A protein surface made of strands and loops poses an awkward chemical problem for a small helical binder. Nonpolar side chains, charged groups and exposed backbone lie close together, and whatever the binder covers must give up its water and get something suitable in return. Here the surface belongs to biotin--[biotin carboxyl-carrier protein] ligase from Sphingomonadales, and the partner is a 72-residue minibinder. All structures and outcomes described here are computed, and none comes from a binding experiment.

The target sequence, which may be one domain of the protein, is: MILTLPEVGSTNDWLRENASQFPDGQWVRAERQTSGRGRLGRQWQMPEGNLAMSGLIRPQPGEGNPAELGFVAALALHDVMAGLTDTARLQLKWPNDVLLDGAKLSGILLEREGDQLVLGIGVNIVAAPKLPDRATISLADLGLVIAAADFAERLAASFAARRAEWRAGGFAATRAEWLARAHPIGTPLWASQQEGRVAGRFAGLDPDGALRLDGEDGRVHVIHAGDVWGAPPAIGPTNGERG

The starting binder is: MRVDLDEFLERFAEAHPEARELARENGFEGEFNEMFYGVFAAEAGGDGIPEDKVEQYLDEMASFIRILAASR

The predicted pose of the binder on its target:
């Protein structure tokens, strides 16, 4: 059951402050979010009609490292999107972006709170706020219409299913499914490091989910946290020509 | 103060002449400009980049151009 709030500052903050009232798996959604956050302290703007929701996670017996749930959430989002558009238009980008036609559709923010976590998910349904360092897109830009409440119900159900699969099969299976939906191996990317960026070709993920890039001179760079940037989109309608 | 795209390109050609030629030979002008505006200038909060970041960004661009060229 998703709890819907008419307005909050941030669904993550609200759920964190009220977590003692709810069981594992409780979701909260806001119709209006006034102080949404993204990763690394960035603001996440949330026009009305976009999705802003947070889920409470209490690690269960037999579950692996909770940090892996970012990949689980990305897969769940991809599952919902596969029911709404051609999967050839979808791509997962490390660590937690879902791209639609190469542009950022969603944000995922996993925050620790003692022995539990709060998983925030934002989706650009009606409008795509501009970001300074990447292209953004909304479902409405492609003529797709869905109420945020309906999307939230599909996403909560999909996340529960993907979390159950992760619990049963471990991260190796989740990682394989994520890789199947990510950039092709060999894709030129940059990734942030402690200072600056490193360029390389996408070489998959380490067993723990760290990004691997094949760099110049055969070096492999392993990135545990940060952002990636890709090459500009290919010429024209590239989904049909990429094969 | 802030370095614009034209000056950044001039400095790139001076610092990394082989990478500049790779970008020209392969037609990577779009990628170059997108990274300048969409990543470097955007990170710096404007339409240009601060002088103290220029050397870092030149090196990062050169590495990316070489990776792009090698990836075809």
């Amino acid at each position: 059951m998703i709890l819907t709030l008419p307005e909050v500052g941030s669904t993550n903050d609200w759920l964190r402050e009220n977590a003692s009232q709810f069981p594992d798996g409780q979701w909260v959604r806001a119709e209006r979010q006034t102080s949404g956050r993204g990763r690394l302290g960035r603001q996440w703007q949330m026009p009305e009609g976009n999705l802003a929701m947070s889920g409470l996670i209490r690690p269960q017996p037999g579950e692996g490292n909770p940090a892996e749930l970012g990949f689980v959430a990305a897969l769940a989002l991809h599952d919902v999107m596969a029911g709404l558009t051609d999967t050839a238009r979808l791509q997962l980008k490390w660590p937690n972006d879902v791209l639609l036609d190469g542009a950022k559709l969603s944000g995922i923010l996993l925050e620790r709170e003692g022995d539990q976590l709060v998983l925030g998910i934002g989706v650009n349904i009606v409008a795509a706020p501009k970001l300074p360092d990447r292209a953004t897109i909304s479902l409405a830009d492609l003529g797709l219409v869905i109420a945020a409440a309906d999307f939230a119900e599909r996403l909560a159900a999909s996340f529960a299913a993907r979390r159950a699969e992760w619990r049963a099969g471990g991260f190796a299976a989740t990682r394989a499914e994520w890789l199947a939906r990510a950039h092709p191996i060999g894709t030129p990317l940059w990734a942030s490091q402690q200072e600056g960026r490193v360029a390389g070709r996408f070489a998959g993920l380490d067993p723990d989910g760290a990004l691997r890039l094949d760099g110049e001179d055969g070096r492999v760079h392993v990135i545990h946290a940060g952002d990636v940037w890709g090459a500009p989109p290919a010429i024209g309608p590239t989904n049909g020509e990429r094969g | 103060m802030r370095v614009d795209l034209d000056e950044f390109l001039e400095r790139f050609a001076e610092a990394h002449p082989e990478a500049r030629e790779l970008a020209r030979e392969n037609g990577f002008e779009g990628e170059f400009n997108e990274m300048f505006y969409g990543v470097f200038a955007a990170e710096a909060g404007g339409d240009g980049i601060p002088e103290d970041k220029v050397e870092q960004y030149l090196d990062e661009m050169a590495s990316f151009i070489r990776i792009l060229a090698a990836s075809r």

Each variant carries one swap in the binder and is compared with the parent, the best design up to that point. The first parent is the starting binder, which the calculation cannot place reliably on the target.

Swapping R to K at position 66, in the binder's fourth helix, is predicted to impair binding. Lysine keeps the positive charge but replaces the broad guanidinium group with a compact amine. Neither design has a dependable placement, so no particular contact can be blamed.

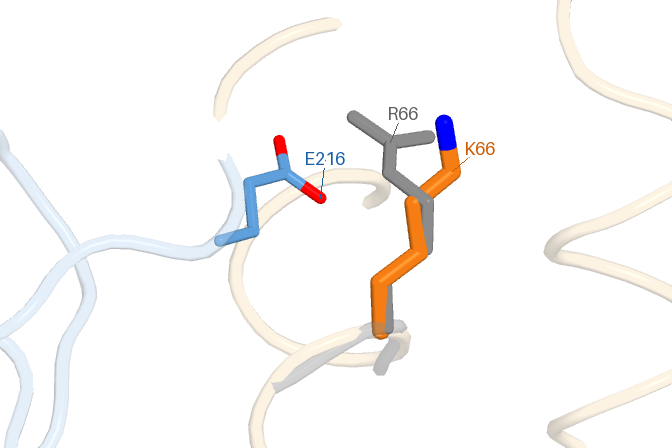
R to K at position 66 near target E216, with the old side chain in gray, the new one in orange and target residues in blue. Dashes in these pictures mark polar contacts in a single prediction; the discussion ignores those that don't recur across predictions.

R to Y at position 66 is also disfavored by the calculation. An aromatic ring replaces the charge, and the binding geometry remains undefined. Arginine fares better than either substitute, for reasons these models leave open.

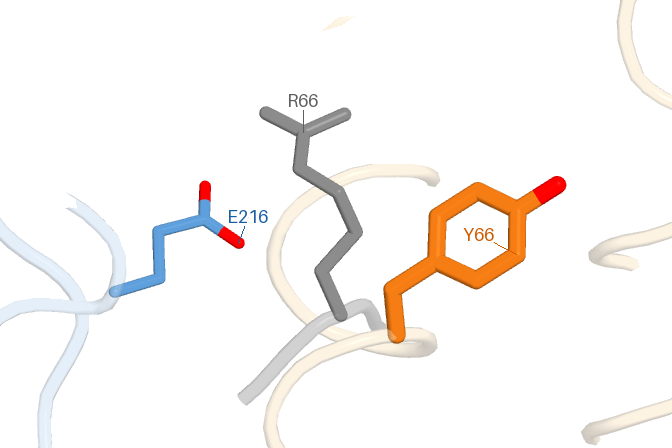
R to Y at position 66, with target E216.

With S to Q at position 71, near the end of the same helix, predicted affinity decreases. Glutamine is polar like serine but needs more room. Whether that matters is unclear, since this variant has no settled position on the target either.

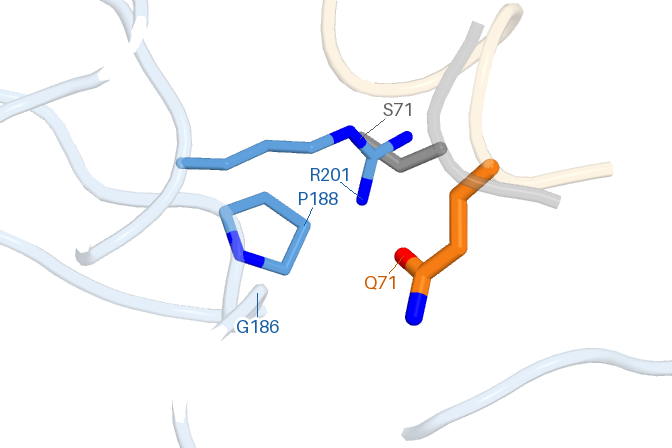
S to Q at position 71, with target G186, P188 and R201.

E to W at position 60, earlier in helix 4, is predicted to be harmful. A flexible acid gives way to a large aromatic group, and still no trustworthy interface appears.

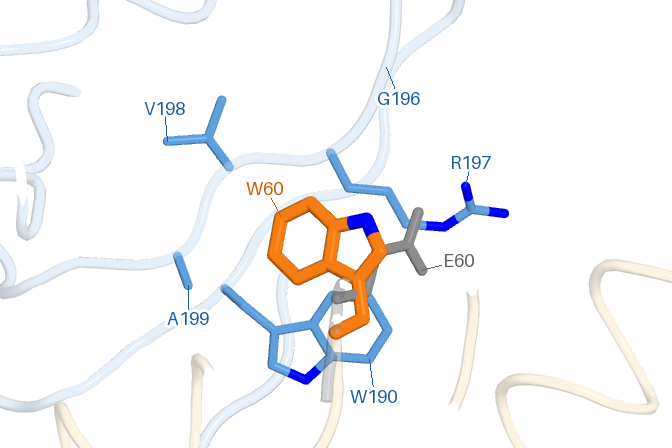
E to W at position 60, with target W190 and G196 through A199.

E to D at position 60 leaves predicted binding about the same. Together with the tryptophan result, this suggests that charge or modest size matters more here than exact length, though neither variant is placed well enough to say why. The starting binder remains the parent.

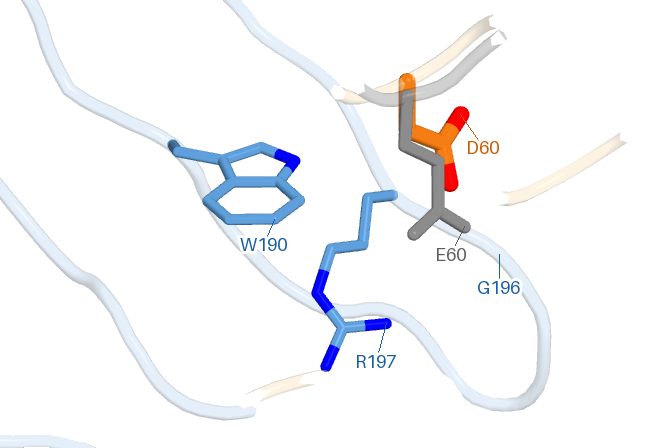
E to D at position 60, with target W190, G196 and R197.

Swapping E to R at position 34, in helix 3, is predicted to improve binding greatly. The binder now takes up a defined position, with R34 lying against target D133 and hydrogen bonding to the backbone of target D133 and G230. Arginine can donate hydrogen bonds to backbone carbonyls, which glutamate ordinarily cannot, and the charge reversal may also remove repulsion near the acidic D133. This variant becomes the parent.

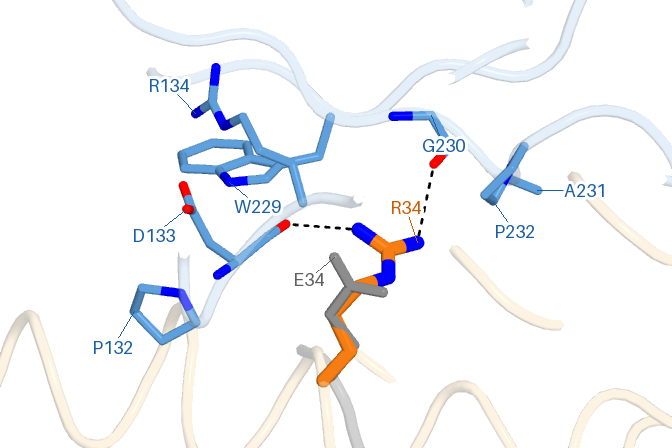
E to R at position 34, with the old binder laid onto the new pose, near target P132, D133, R134 and W229 through P232.

M to L at position 35, the next residue along, is predicted to impair binding. The methionine rests on target W190, whereas leucine sits against target D133, R134 and P232. Binder F32, F36 and V39 pick up contacts, but R34 no longer lies against D133. Leucine is comparably hydrophobic, so the likely difficulty is shape: a branched chain may not reach the tryptophan as slender, flexible methionine does.

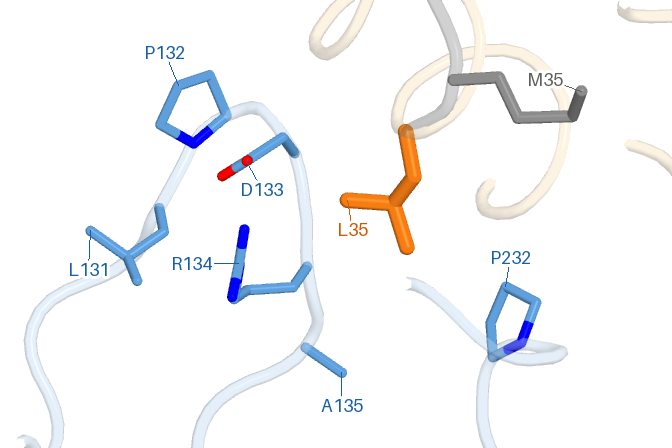
M to L at position 35, with the old binder laid onto the new pose, near target L131 through A135 and P232.

Predicted affinity decreases sharply with M to A at position 35. Alanine touches target P232 instead of W190, and the binder shifts. R34 again loses its packing with target D133, while binder F32, F36 and A42 find new contacts. These apparently cannot make up for the missing methionine, which stays in the parent.

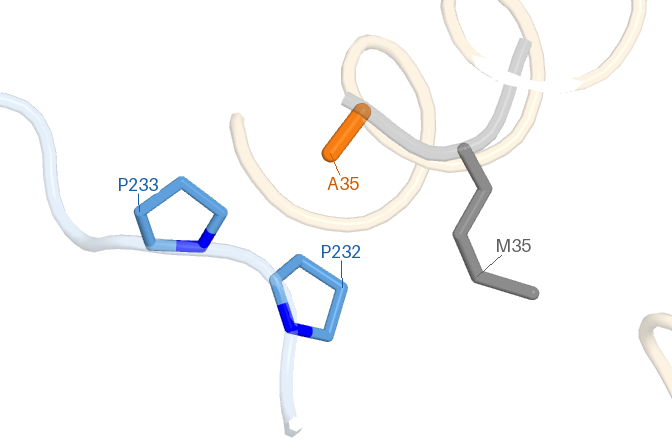
M to A at position 35, with the old binder laid onto the new pose, near target P232 and P233.

Q to R at position 56, in helix 4, is favored by the calculation. The glutamine only grazes target G196 and R197, and the arginine is just as lightly engaged with target E195 and G196. Attraction to E195 is conceivable, but no salt bridge is seen, and the local contacts do not explain the gain. Elsewhere, binder F32 settles against target A231 and P232, and M35 also reaches P232, while R34 gives up its packing with target D133 and V39 with target R197. R56 is carried forward alongside R34.

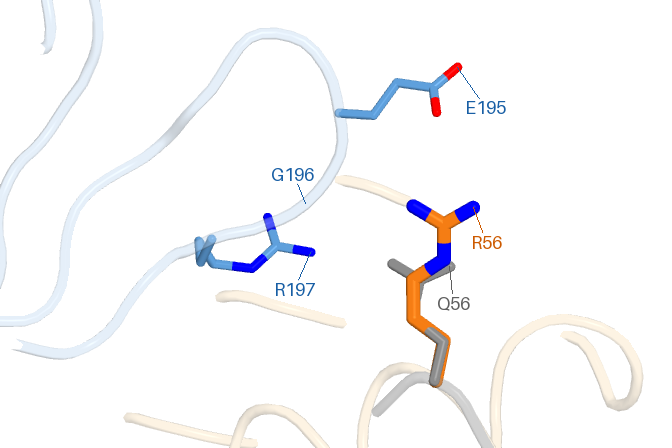
Q to R at position 56, with target E195, G196 and R197.

F to E at position 64 is predicted to be very harmful. In the parent, this helix 4 phenylalanine covers a largely nonpolar patch made of target P188, L189, W190, A199 and G230. With glutamate, the binder can no longer be placed reliably. Burying a carboxylate there would cost its hydration and offer little in return.

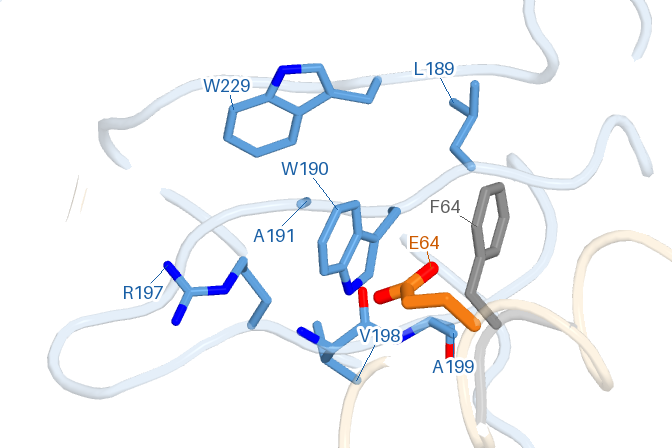
F to E at position 64, with the variant laid onto the earlier design's pose, near target L189, W190, A199 and W229.

F to M at position 64 is strongly disfavored by the calculation too, and again the defined interface is lost. Methionine is nonpolar, so unwanted charge cannot account for both results. The shared loss is the ring, whose broad, rigid face probably fits this patch in a way that neither chain can.

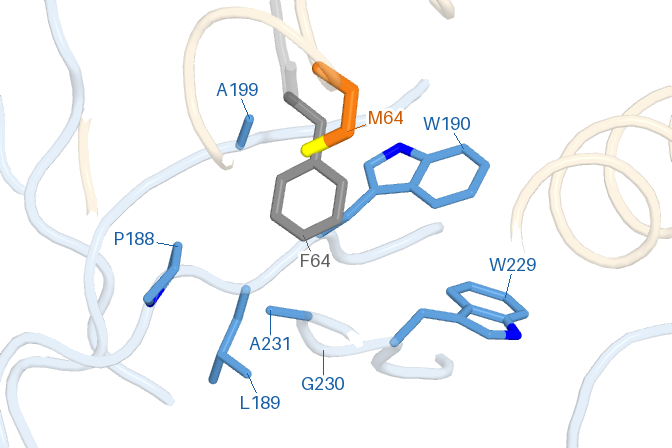
F to M at position 64, with target P188, L189, W190, A199 and W229 through A231.

With L to Y at position 68, one turn further along, predicted affinity decreases. Tyrosine keeps leucine's contact with target P188 and extends to target A231, and binder V39 gains target D133. However, binder E60 comes away from target G196, and F64 from target G230. The larger ring may disturb the seating of helix 4 enough to outweigh what it adds.

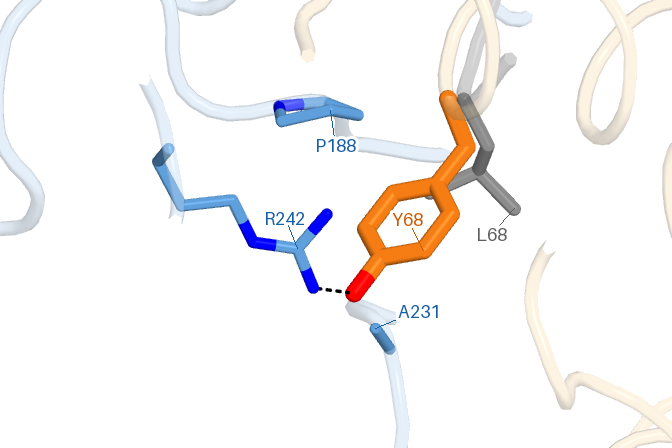
L to Y at position 68, with target P188, A231 and R242.

Swapping F to E at position 40, in helix 3, is predicted to impair binding severely. The phenylalanine lies against target W190 and R197, both good partners for an aromatic ring. Glutamate might seem a match for that arginine, yet it makes no lasting contact with the target. The binder moves: R34 meets target D133 and Y37 meets target P132 and D133, while F32 leaves target A231 and P232, and M35 leaves P232. The ring seems to help hold the whole helix in register.

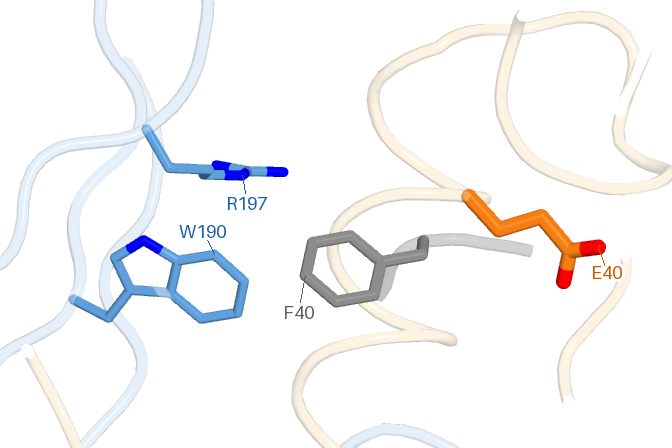
F to E at position 40, with target W190 and R197.

F to Q at position 32 brings a large drop in predicted affinity. Phenylalanine covers target A231 and P232, while glutamine retains only the proline. Binder V39 gains target D133, but M35, a turn from the swap, loses target W190 and W229. Aromatic rings stack well on proline, and this one probably also steadies the methionine against the tryptophans.

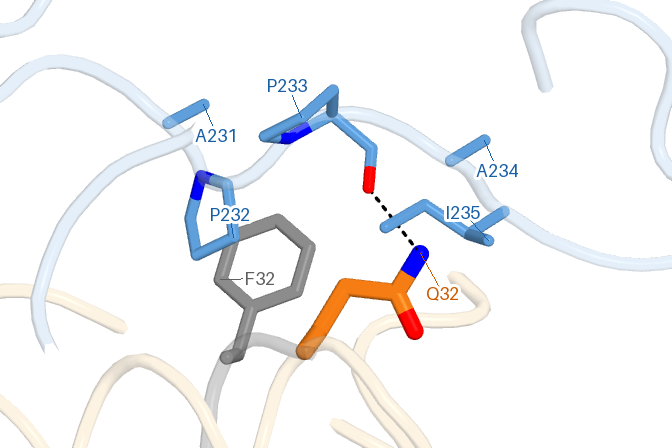
F to Q at position 32, with target A231 through I235.

A to E at position 42, in helix 3, is predicted to be helpful. The alanine has no persistent contact with the target, and the glutamate ends up near target D133, where like charges should repel. Binder R56 similarly comes close to target R197. Neither pairing explains the improvement, though binder V39 now touches both D133 and R197, so better seating of the helix may contribute. This variant, with R34, R56 and E42, becomes the parent.

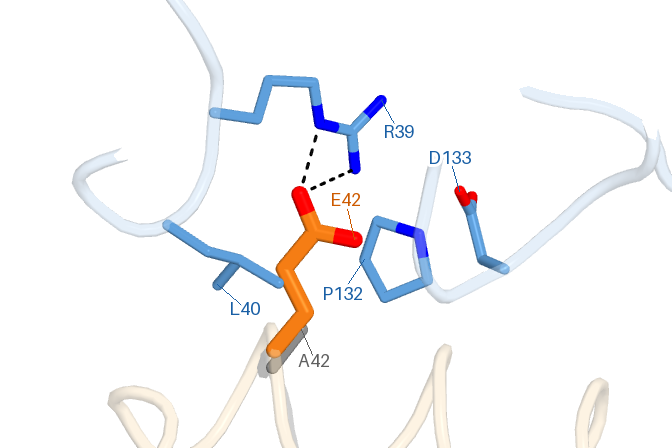
A to E at position 42, with target R39, L40, P132 and D133.

The calculation strongly disfavors V to Y at position 39. Valine nestles among target D133, W190, R197 and W229, and with tyrosine the binder has no credible placement. A site enclosed this closely probably lacks room for a long, rigid ring, however attractive the neighboring tryptophans might look.

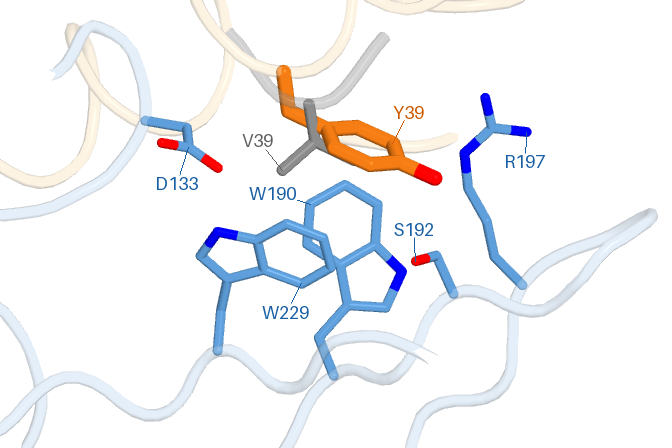
V to Y at position 39, with target D133, W190, S192, R197 and W229.

M to V at position 35 is predicted to be very harmful. In this parent the methionine spans target W190, W229 and P232, whereas valine keeps the proline and meets target R134. Binder R34 gains a hydrogen bond to the backbone of target L131 but also lies against the like-charged target K130. Binder E31, V39 and E60 lose contact with target P232, R197 and G196, respectively. Leucine, alanine and valine all miss W190, which suggests that reach is what methionine supplies.

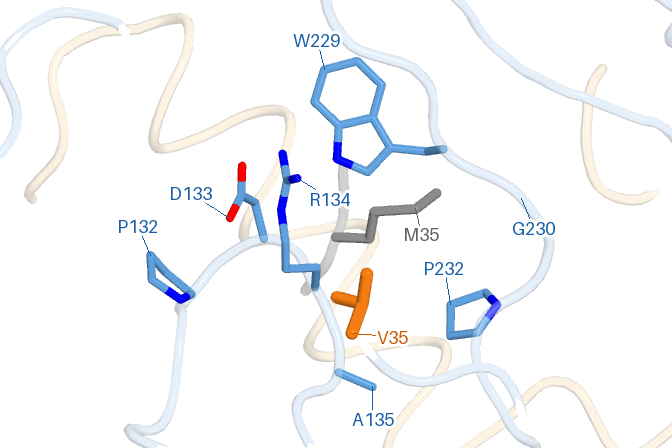
M to V at position 35, with target P132 through A135, W229, G230 and P232.

With E to T at position 43, predicted affinity decreases steeply. The glutamate forms a salt bridge with target R197; threonine still touches and hydrogen bonds to that arginine but offers no opposite charge. Binder L68 gains target A231, while along helix 3, E31 loses target P232, F32 loses A231 and M35 loses W190. A short, neutral side chain appears to be a poor substitute for the ion pair, and its branching may also suit the helix less well.

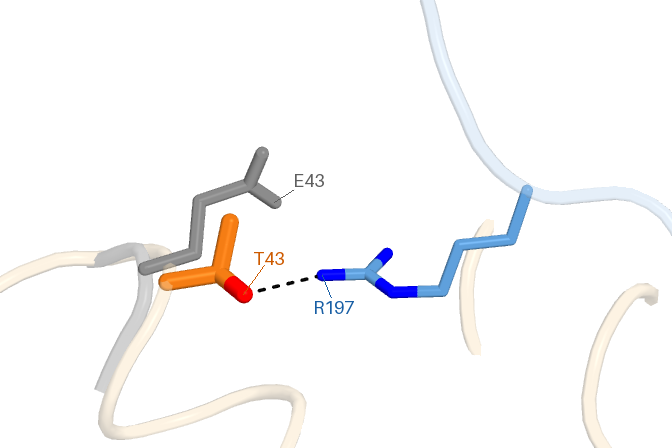
E to T at position 43, with target R197.

The best design overall carries E to R at position 34, Q to R at position 56 and A to E at position 42. Its predicted binding is far better than that of the start, and its interface is modelled with confidence.

Its sequence is: MRVDLDEFLERFAEAHPEARELARENGFEGEFNRMFYGVFAEEAGGDGIPEDKVERYLDEMASFIRILAASR

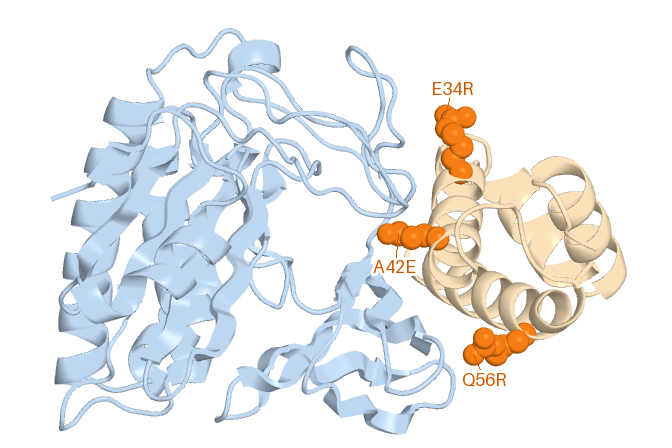
The final complex, with the target in pale blue, the binder in pale orange and the side chains that differ from the start as orange spheres.

For this target, the predictions favor two helices presenting closely fitted nonpolar side chains around target W190. On binder helix 3, that means an aromatic ring at 32 for target A231 and P232, a long, flexible methionine at 35 reaching both tryptophans, a compact residue at 39, and another ring at 40 against target W190 and R197. Binder F36 also touches W190 but is untested. On helix 4, phenylalanine is favored at 64, and leucine over tyrosine at 68, while the untested I67 lies across target P188 and A199 through R201.

Around this core, the predictions favor complementary polar groups. Binder E43 and E60 form salt bridges with target R197, binder R66 pairs with target E216, and binder S63 and S71 hydrogen bond to target E216 and R201, respectively. These contacts may explain the preferences for an acid at 60, arginine at 66 and serine at 71, although those positions were varied only before the binder had a defined placement. R34, R56 and E42 are worth keeping on their computed outcomes, but the final contacts do not account for them: R34 retains no steady contact, and the other two sit near like charges.

The changes to avoid, by these predictions, are replacing the rings at 32, 40 or 64, shortening or branching the side chain at 35, putting a bulky ring at 39 or 68, and giving up the acid at 43.